# Antibody Fv changes against an Rrf2 family transcriptional regulator

Target, an Rrf2 family transcriptional regulator from Candidatus Nealsonbacteria: MRISKKTQYGLRAMIHIAKNGKKSLKEIAKAENISVDFLEKILKDLQSNGLLVSKKGSSGGYSLARKPEKIYAGEIVETLEGIVPVECEGCQMARICSSKNIWDDVKDSLQETLYSKTLKDLIK

Starting Fv, with heavy (HC) and light (LC) chains each numbered sequentially: VH: EVQLVESGGGVVQPGGSLRLSCAASGFKLRRYRMHWVRQAPGKGLEWVSVIIPVVGETYYADSVKGRFSISRDDSKNSLYLQMNSLRTEDTALYYCAKSLSWLIDGVPGGLHAMDVWGQGTTVTVSS VL: QSVLTQPPSASGTPGQRVTISCSGSSSNIGNYNVNWYQQLPGTAPKLLIYSNNNRPSGVPDRFSGSKSGTSASLAISGLQSEDEADYYCAALDDSYRGVFGGGTKLTVL

Predicted structure:
Amino acid sequence: MRISKKTQYGLRAMIHIAKNGKKSLKEIAKAENISVDFLEKILKDLQSNGLLVSKKGSSGGYSLARKPEKIYAGEIVETLEGIVPVECEGCQMARICSSKNIWDDVKDSLQETLYSKTLKDLIK
Amino acid sequence: EVQLVESGGGVVQPGGSLRLSCAASGFKLRRYRMHWVRQAPGKGLEWVSVIIPVVGETYYADSVKGRFSISRDDSKNSLYLQMNSLRTEDTALYYCAKSLSWLIDGVPGGLHAMDVWGQGTTVTVSS
Amino acid sequence: QSVLTQPPSASGTPGQRVTISCSGSSSNIGNYNVNWYQQLPGTAPKLLIYSNNNRPSGVPDRFSGSKSGTSASLAISGLQSEDEADYYCAALDDSYRGVFGGGTKLTVL
């Protein structure tokens, strides 16, 4: 199982904003060593899905949409990850799959774990 | 196969209480953002409440906050809306709805898009 | 009234392209993704478009969505008589609440 760079960088950006407050795209990119172009796409996805708010102007930047204790890791991952990390290709082709129960249990465990952690838990 | 069925609607006087139920089949309700949305007769859709997966954090429209309570019973795979201090403006058809899920549905970024709806249950508040 | 503004009605003839607008503010559409719902008479709403421009499985590609600034648009190409319905835009707001448009009744002439 593998989490994309987009998701890894998005999680780091969210933690950075949670620790440091409102920050511009350039400030976050410099602090986290992420390209401005890639980070811009990530932050726009996070904003568009209710995890960040942005303001323009000299005092502008990105800030959290909710308190860190109300933002769940599951929300961040579900916003950014482009593929299901646990998928059985053979199960998709078969009408009945004998291993489907174990993969469903793995998906359930991922969901439970991701929603048991808040952004506040990640900044400590 | 994925289905939501609301029940518990009825006629009630202002100030009264009513509890709506929504039975889910074909999916685990706990895994999804679950919503209540209402529609007054001849009017548009109005979002009422959401409960988020697993931990069950809840959010409410200002019009119902403090009077309505969304909850979930995972053992019965059922969603509830407890409605207290009912008013005539609460008269509506009440739908429950499930949001898309990345992990289960394979749809990234659809956290707040309601893809499965029930048929609704009618609440009438009149004196 | 509804937080998001839609025209109350729209019309077209079979085969034409119709657009339905949805106007909001920076506290909703300006910052957050837009979803679109179709409601056929006497039925529950059906998701047509999520996250501004994505179609769920089973929705024909003649339905498309777009967003610019604080406004969104639903386009229906190749209009068919079964497209006669009410159409709602929806988004989150800054308080994590769902907001809907007032709905647009589409008539196919």

All structures and binding outcomes here were computed, and none was measured.

## HC p.Leu100Pro/p.Leu111Arg, LC p.Asn33Tyr/p.Tyr96Arg

This candidate brought a predicted gain over the start and became the reference. In CDR-L1, LC Tyr33 kept asparagine's backbone hydrogen bond to target Ser48, while its longer side chain added a hydrogen bond to Asp45 and packing against Asn49. LC Arg96 (CDR-L3) moved from target Arg66 to Gly50. In CDR-H3, HC Arg111 gave up leucine's packing on target Glu78, and HC position 100 made no lasting contact either way. The tyrosine's reach plausibly helped, though no change was tested alone.

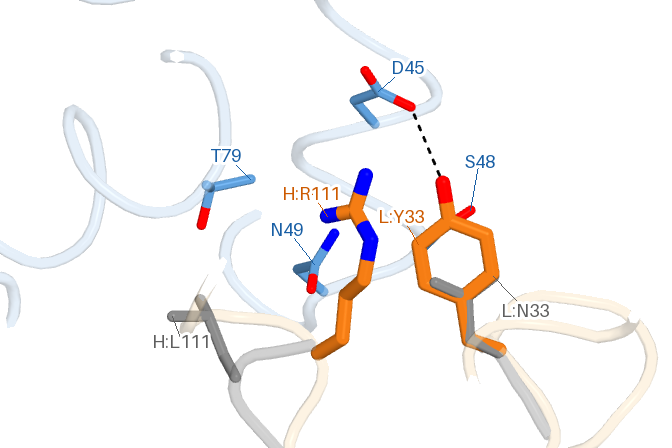
HC p.Leu111Arg and LC p.Asn33Tyr near target Asp45, Ser48, Asn49 and Thr79, with old side chains gray, new ones orange and target residues blue. These views use one predicted model apiece and draw its polar contacts as dashes; the discussion ignores those that don't recur across predictions.

## HC p.Val54Ser/p.Gly106Ala/p.Arg111Lys, LC p.Tyr32Ser

The modelled interface deteriorated. HC Ser54 (CDR-H2) hydrogen-bonded to target Gln111 and Glu112 but surrendered valine's packing on them and Tyr115. LC Ser32 (CDR-L1) lost the ring's contact with target Gly50. HC Ala106 and Lys111 in CDR-H3 only grazed the target, like their predecessors. The new polar bonds may not have repaid the lost packing.

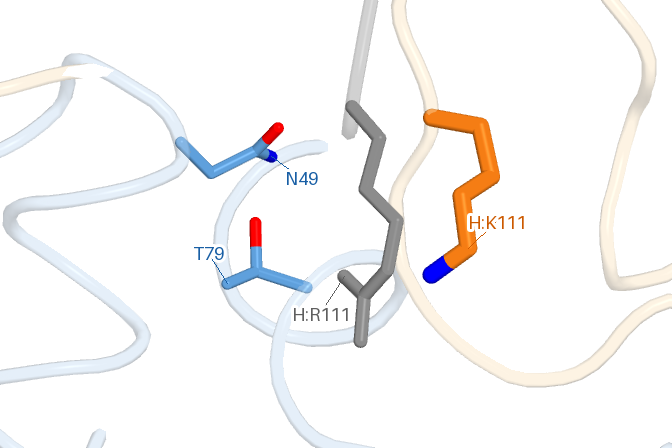
HC p.Arg111Lys beside target Asn49 and Thr79.

## HC p.Gly106Ser, LC p.Arg96Ile

A predicted gain made this pair the new reference. HC Ser106 rested against target Val84, which glycine had only brushed. LC Ile96 exchanged arginine's hydrogen bond to the target Gly50 backbone for packing on Gly50 and Ala65. Removing a positive charge near target Arg66 may also have helped.

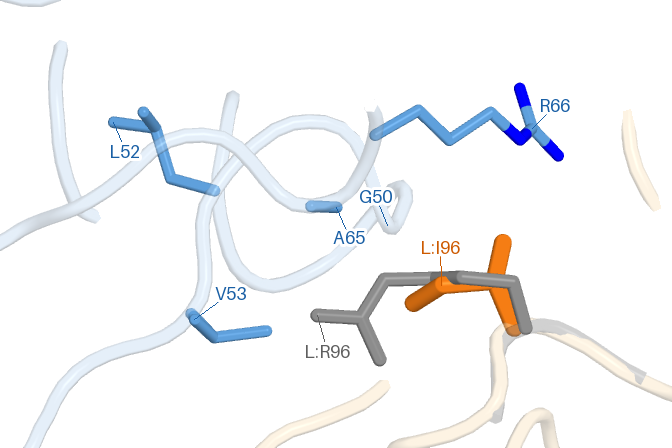
LC p.Arg96Ile among target Gly50, Ala65 and Arg66.

## HC p.Pro53Tyr/p.Tyr59Trp

These CDR-H2 changes produced a predicted loss despite making more contacts. HC Tyr53 kept proline's packing on target Tyr115 and hydrogen-bonded to Glu78, while HC Trp59 extended from target Arg66 to Lys70. However, HC Arg31 lost contacts with target Asp108, Gln111 and Glu112, so the larger rings may have disturbed the neighboring loop.

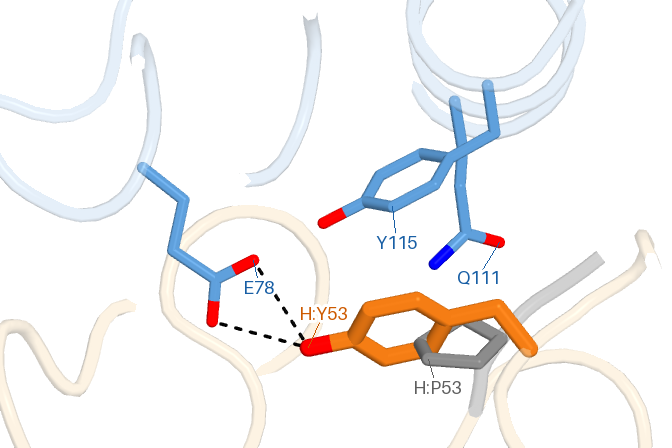
HC p.Pro53Tyr with target Glu78, Gln111 and Tyr115.

## HC p.Arg30Leu, LC p.Tyr32Leu

Here too the result was a predicted loss. Uncharged HC Leu30 (CDR-H1) could not replace arginine's salt bridge to target Glu112, and LC Leu32 merely skimmed target Gly50, where tyrosine had packed. Either could have been responsible.

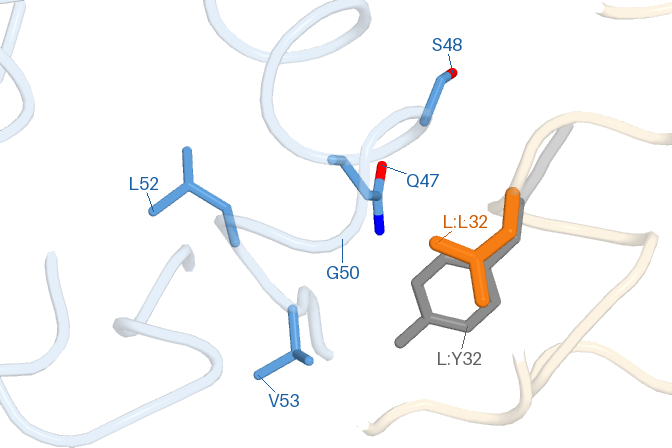
LC p.Tyr32Leu near target Gln47, Ser48 and Gly50.

## HC p.Arg30Gln/p.Arg111Pro, LC p.Tyr32Gln/p.Ile96Tyr

The modelled interface deteriorated sharply. HC Gln30 lost the bridge to target Glu112. In the reference, HC Arg111 had formed a salt bridge with target Glu75 and hydrogen bonds to Asn49 and Thr79; proline, with no donor, only packed on Asn49. LC Gln32 shifted from target Gly50 to Ser48, while LC Tyr96 reached target Arg66 and Glu75. Removing two positive charges facing glutamates was probably costly.

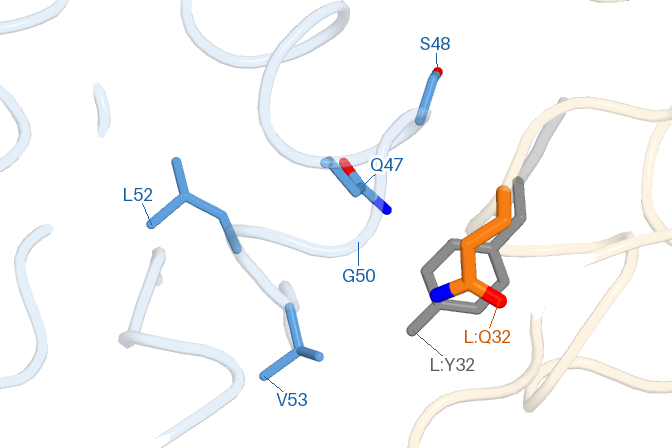
LC p.Tyr32Gln near target Gln47, Ser48 and Gly50.

## HC p.Ile104Asp/p.His112Arg, LC p.Asn31Ser/p.Asn54Lys

The prediction was essentially unchanged, and the reference stayed. In CDR-H3, HC Asp104 gave up isoleucine's packing on target Lys107 and Gln111. HC Arg112 kept the hydrogen bond to target Asn49 and gained a salt bridge with Glu75, but approached positively charged Arg66, so attraction and repulsion may have cancelled. LC Ser31 (CDR-L1) still hydrogen-bonded to target Gln47, and LC position 54 (CDR-L2) remained out of contact.

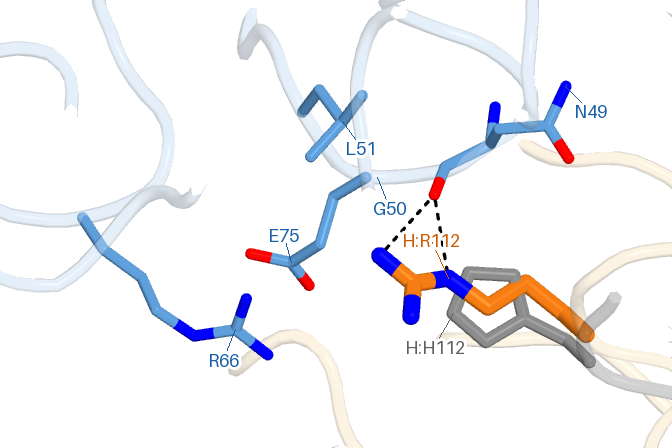
HC p.His112Arg with target Asn49, Arg66 and Glu75.

## HC p.Ile104Asp/p.Ser106Gly, LC p.Ile96Tyr

The modelled interface improved, and this candidate became the reference. The restored LC Tyr96 left target Gly50 and Ala65 to pack on Arg66 and hydrogen-bond to Glu75, using both its ring and its hydroxyl. HC Asp104 and Gly106 gave up their predecessors' contacts, yet nearby HC Trp102 gained backbone hydrogen bonds to target Glu78 and Val84. Those bonds had also appeared in the previous candidate with HC Asp104, suggesting that it helped the loop settle, although it was never isolated.

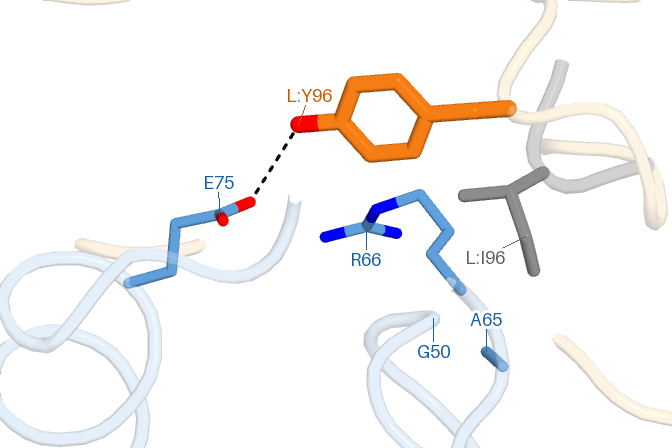
LC p.Ile96Tyr with target Gly50, Ala65, Arg66 and Glu75.

## HC p.Ser101Asp, LC p.Gly30Asn/p.Tyr33Pro

A large predicted loss followed, and the pose shifted. LC Pro33, lacking both a hydroxyl and a backbone NH, lost the hydrogen bonds to target Asp45 and Ser48. HC Asp101 (CDR-H3) bonded to target Gln111 instead of Glu78, perhaps repelled by the glutamate. LC position 30 (CDR-L1) made no stable contact before or after.

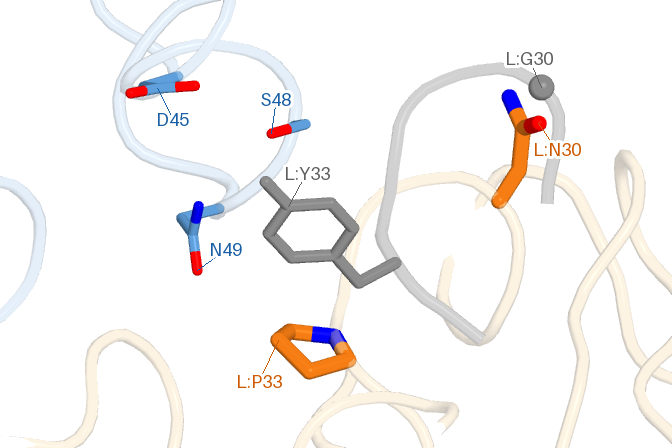
LC p.Gly30Asn/p.Tyr33Pro near target Asp45, Ser48 and Asn49.

## HC p.Pro53Ile, LC p.Tyr33Asp/p.Tyr96Ser

This combination gave a large predicted loss. HC Ile53 no longer packed on target Tyr115. LC Asp33 held target Ser48 but lost Asn49 and Asp45, an unsuitable partner for another carboxylate. LC Ser96 seemed too short to reach target Glu75 or pack on Arg66.

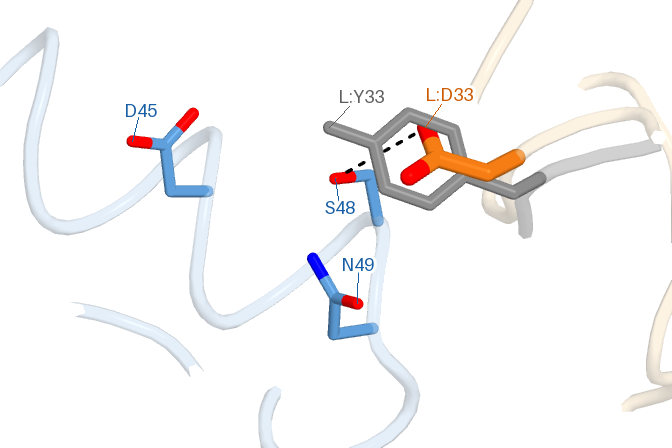
LC p.Tyr33Asp beside target Asp45, Ser48 and Asn49.

## HC p.Arg33His/p.Arg111Val, LC p.Tyr33Asn

The modelled interface deteriorated markedly. HC His33 (CDR-H1), shorter and mostly neutral, packed on target Tyr115 instead of forming a salt bridge with Glu75. HC Val111 traded a hydrogen bond to the target Thr79 backbone for packing on Glu78. LC Asn33 retained only target Ser48. Losing several long polar side chains together likely explains the drop.

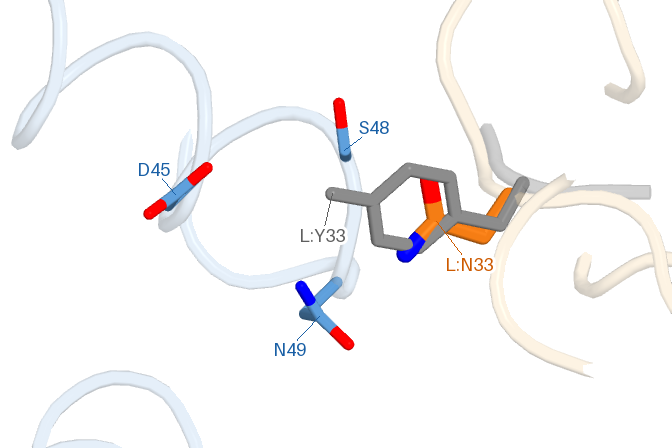
LC p.Tyr33Asn beside target Asp45, Ser48 and Asn49.

## HC p.Arg33His/p.Pro53Val/p.Leu103Asp/p.Gly109Arg

The predicted loss was again large. HC His33 dropped the bridge to target Glu75, though HC Val53 preserved packing on target Tyr115. In CDR-H3, HC Asp103 formed a salt bridge with target Lys107 and touched Val84, but lost leucine's packing on Lys107 and Gln111. HC Arg109 lost glycine's backbone bond to target Gly82, possibly because the loop needed glycine's flexibility.

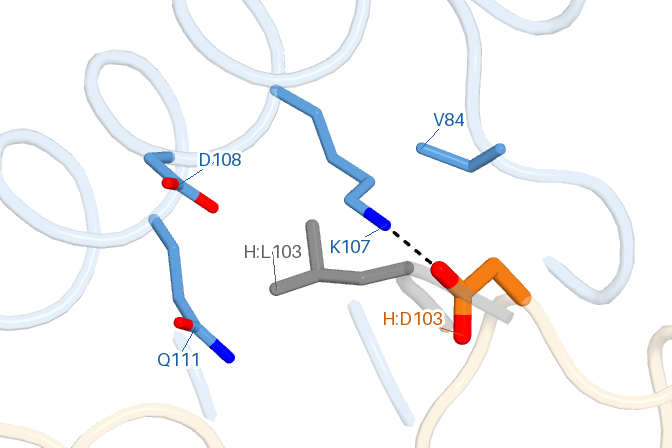
HC p.Leu103Asp among target Val84, Lys107, Asp108 and Gln111.

## HC p.Pro53Asp, LC p.Tyr33His

These changes led to a large predicted loss. The Fv could not be placed reliably on the target, so there were no new contacts to explain it. Previously, HC Pro53 had packed on target Tyr115, and LC Tyr33 had engaged target Asp45, Ser48 and Asn49.

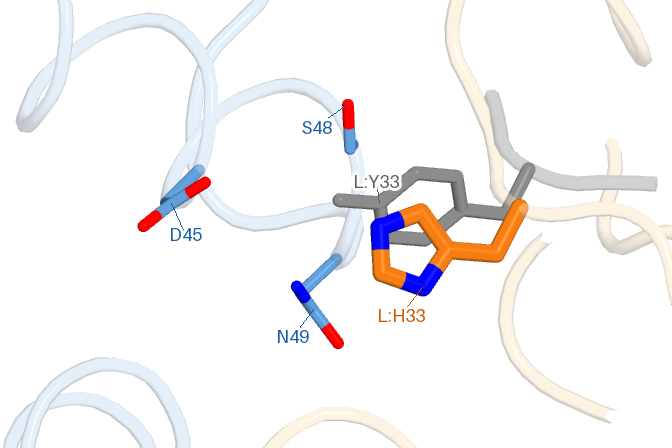
LC p.Tyr33His with target Asp45, Ser48 and Asn49.

## HC p.Leu103His, LC p.Leu92Thr

The modelled interface deteriorated. HC His103 kept the packing on target Lys107 and Gln111 and added a hydrogen bond to Asp108, but HC Arg31 lost its packing on target Asp108 and Gln111, perhaps through competition. HC Ser101 also released target Glu78. LC Thr92 (CDR-L3) lost leucine's faint contact with target Asn49 and Gly50.

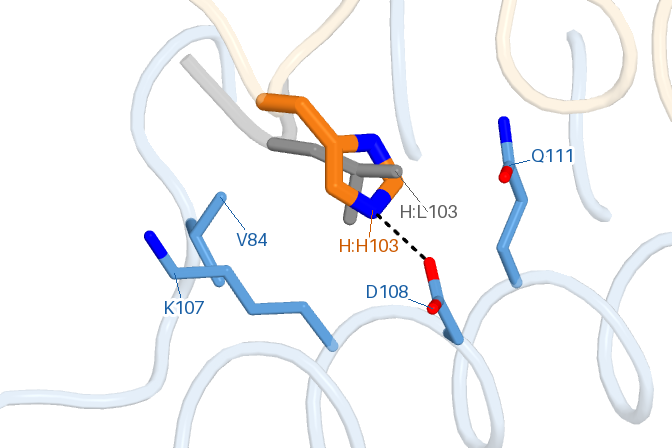
HC p.Leu103His near target Lys107, Asp108 and Gln111.

## HC p.Ser101Thr, LC p.Asp94Asn

This conservative pair yielded a predicted loss. HC Thr101 lost serine's hydrogen bond to target Glu78, possibly because the added methyl misdirected its hydroxyl. LC position 94 (CDR-L3) had no persistent contact in either form.

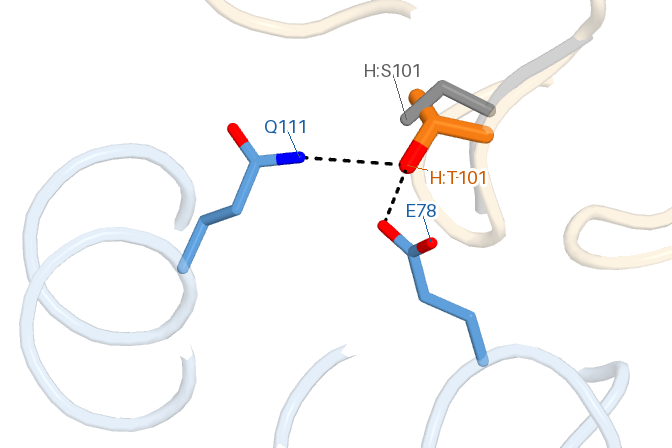
HC p.Ser101Thr near target Glu78 and Gln111.

## HC p.Glu57Thr/p.Gly109Asn

The outcome was a predicted loss. HC Thr57 (CDR-H2) hydrogen-bonded to target Tyr72 but lacked glutamate's charge for the salt bridge with Lys70. HC Asn109, like arginine before it, lost the backbone bond to target Gly82.

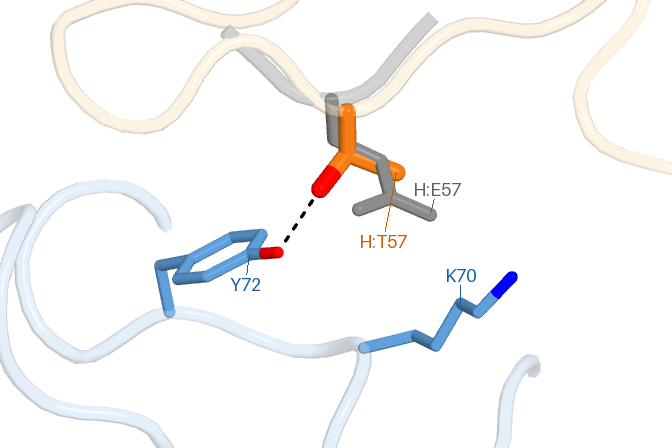
HC p.Glu57Thr beside target Lys70 and Tyr72.

## The resulting design and what the target favors

The best design carried HC p.Leu100Pro/p.Ile104Asp/p.Leu111Arg and LC p.Asn33Tyr, with HC Gly106 and LC Tyr96 back as they began. It showed a large predicted gain over the start, with a confidently modelled interface.

Final sequence: VH: EVQLVESGGGVVQPGGSLRLSCAASGFKLRRYRMHWVRQAPGKGLEWVSVIIPVVGETYYADSVKGRFSISRDDSKNSLYLQMNSLRTEDTALYYCAKSPSWLDDGVPGGRHAMDVWGQGTTVTVSS VL: QSVLTQPPSASGTPGQRVTISCSGSSSNIGNYYVNWYQQLPGTAPKLLIYSNNNRPSGVPDRFSGSKSGTSASLAISGLQSEDEADYYCAALDDSYRGVFGGGTKLTVL

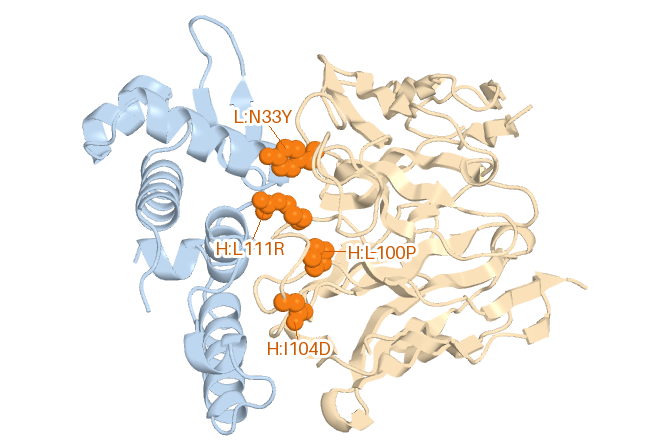
The final complex, target pale blue and binder pale orange, with side chains differing from the start as orange spheres.

Since changes always came in groups, individual preferences remain inferences. The predictions favor positive side chains facing the target's acidic helices: HC Lys28 and Arg31 at Asp108, HC Arg30 at Glu112, and HC Arg33 at Glu75. HC Glu57 complements target Lys70, and compact nonpolar residues at HC 52 to 55 cover target Tyr72 and Tyr115.

In CDR-H3, they favor HC Trp102, never varied, against target Val77 to Pro85 and Leu114. Around it belong a small hydroxyl at HC 101 for target Glu78, leucine at HC 103 for target Lys107 and Gln111, glycine at HC 109 for target Gly82, and arginine at HC 111 near target Thr79. Tyrosines suit LC 32 at target Gly50, LC 33 at target Asp45, Ser48 and Asn49, and LC 96 at target Arg66 and Glu75.

The predictions argue against removing those salt bridges, shrinking the tyrosines, replacing HC Pro53 or Gly109, placing carboxylates beside target Asp45 or Glu78, and adding a hydrogen bond at the expense of established packing.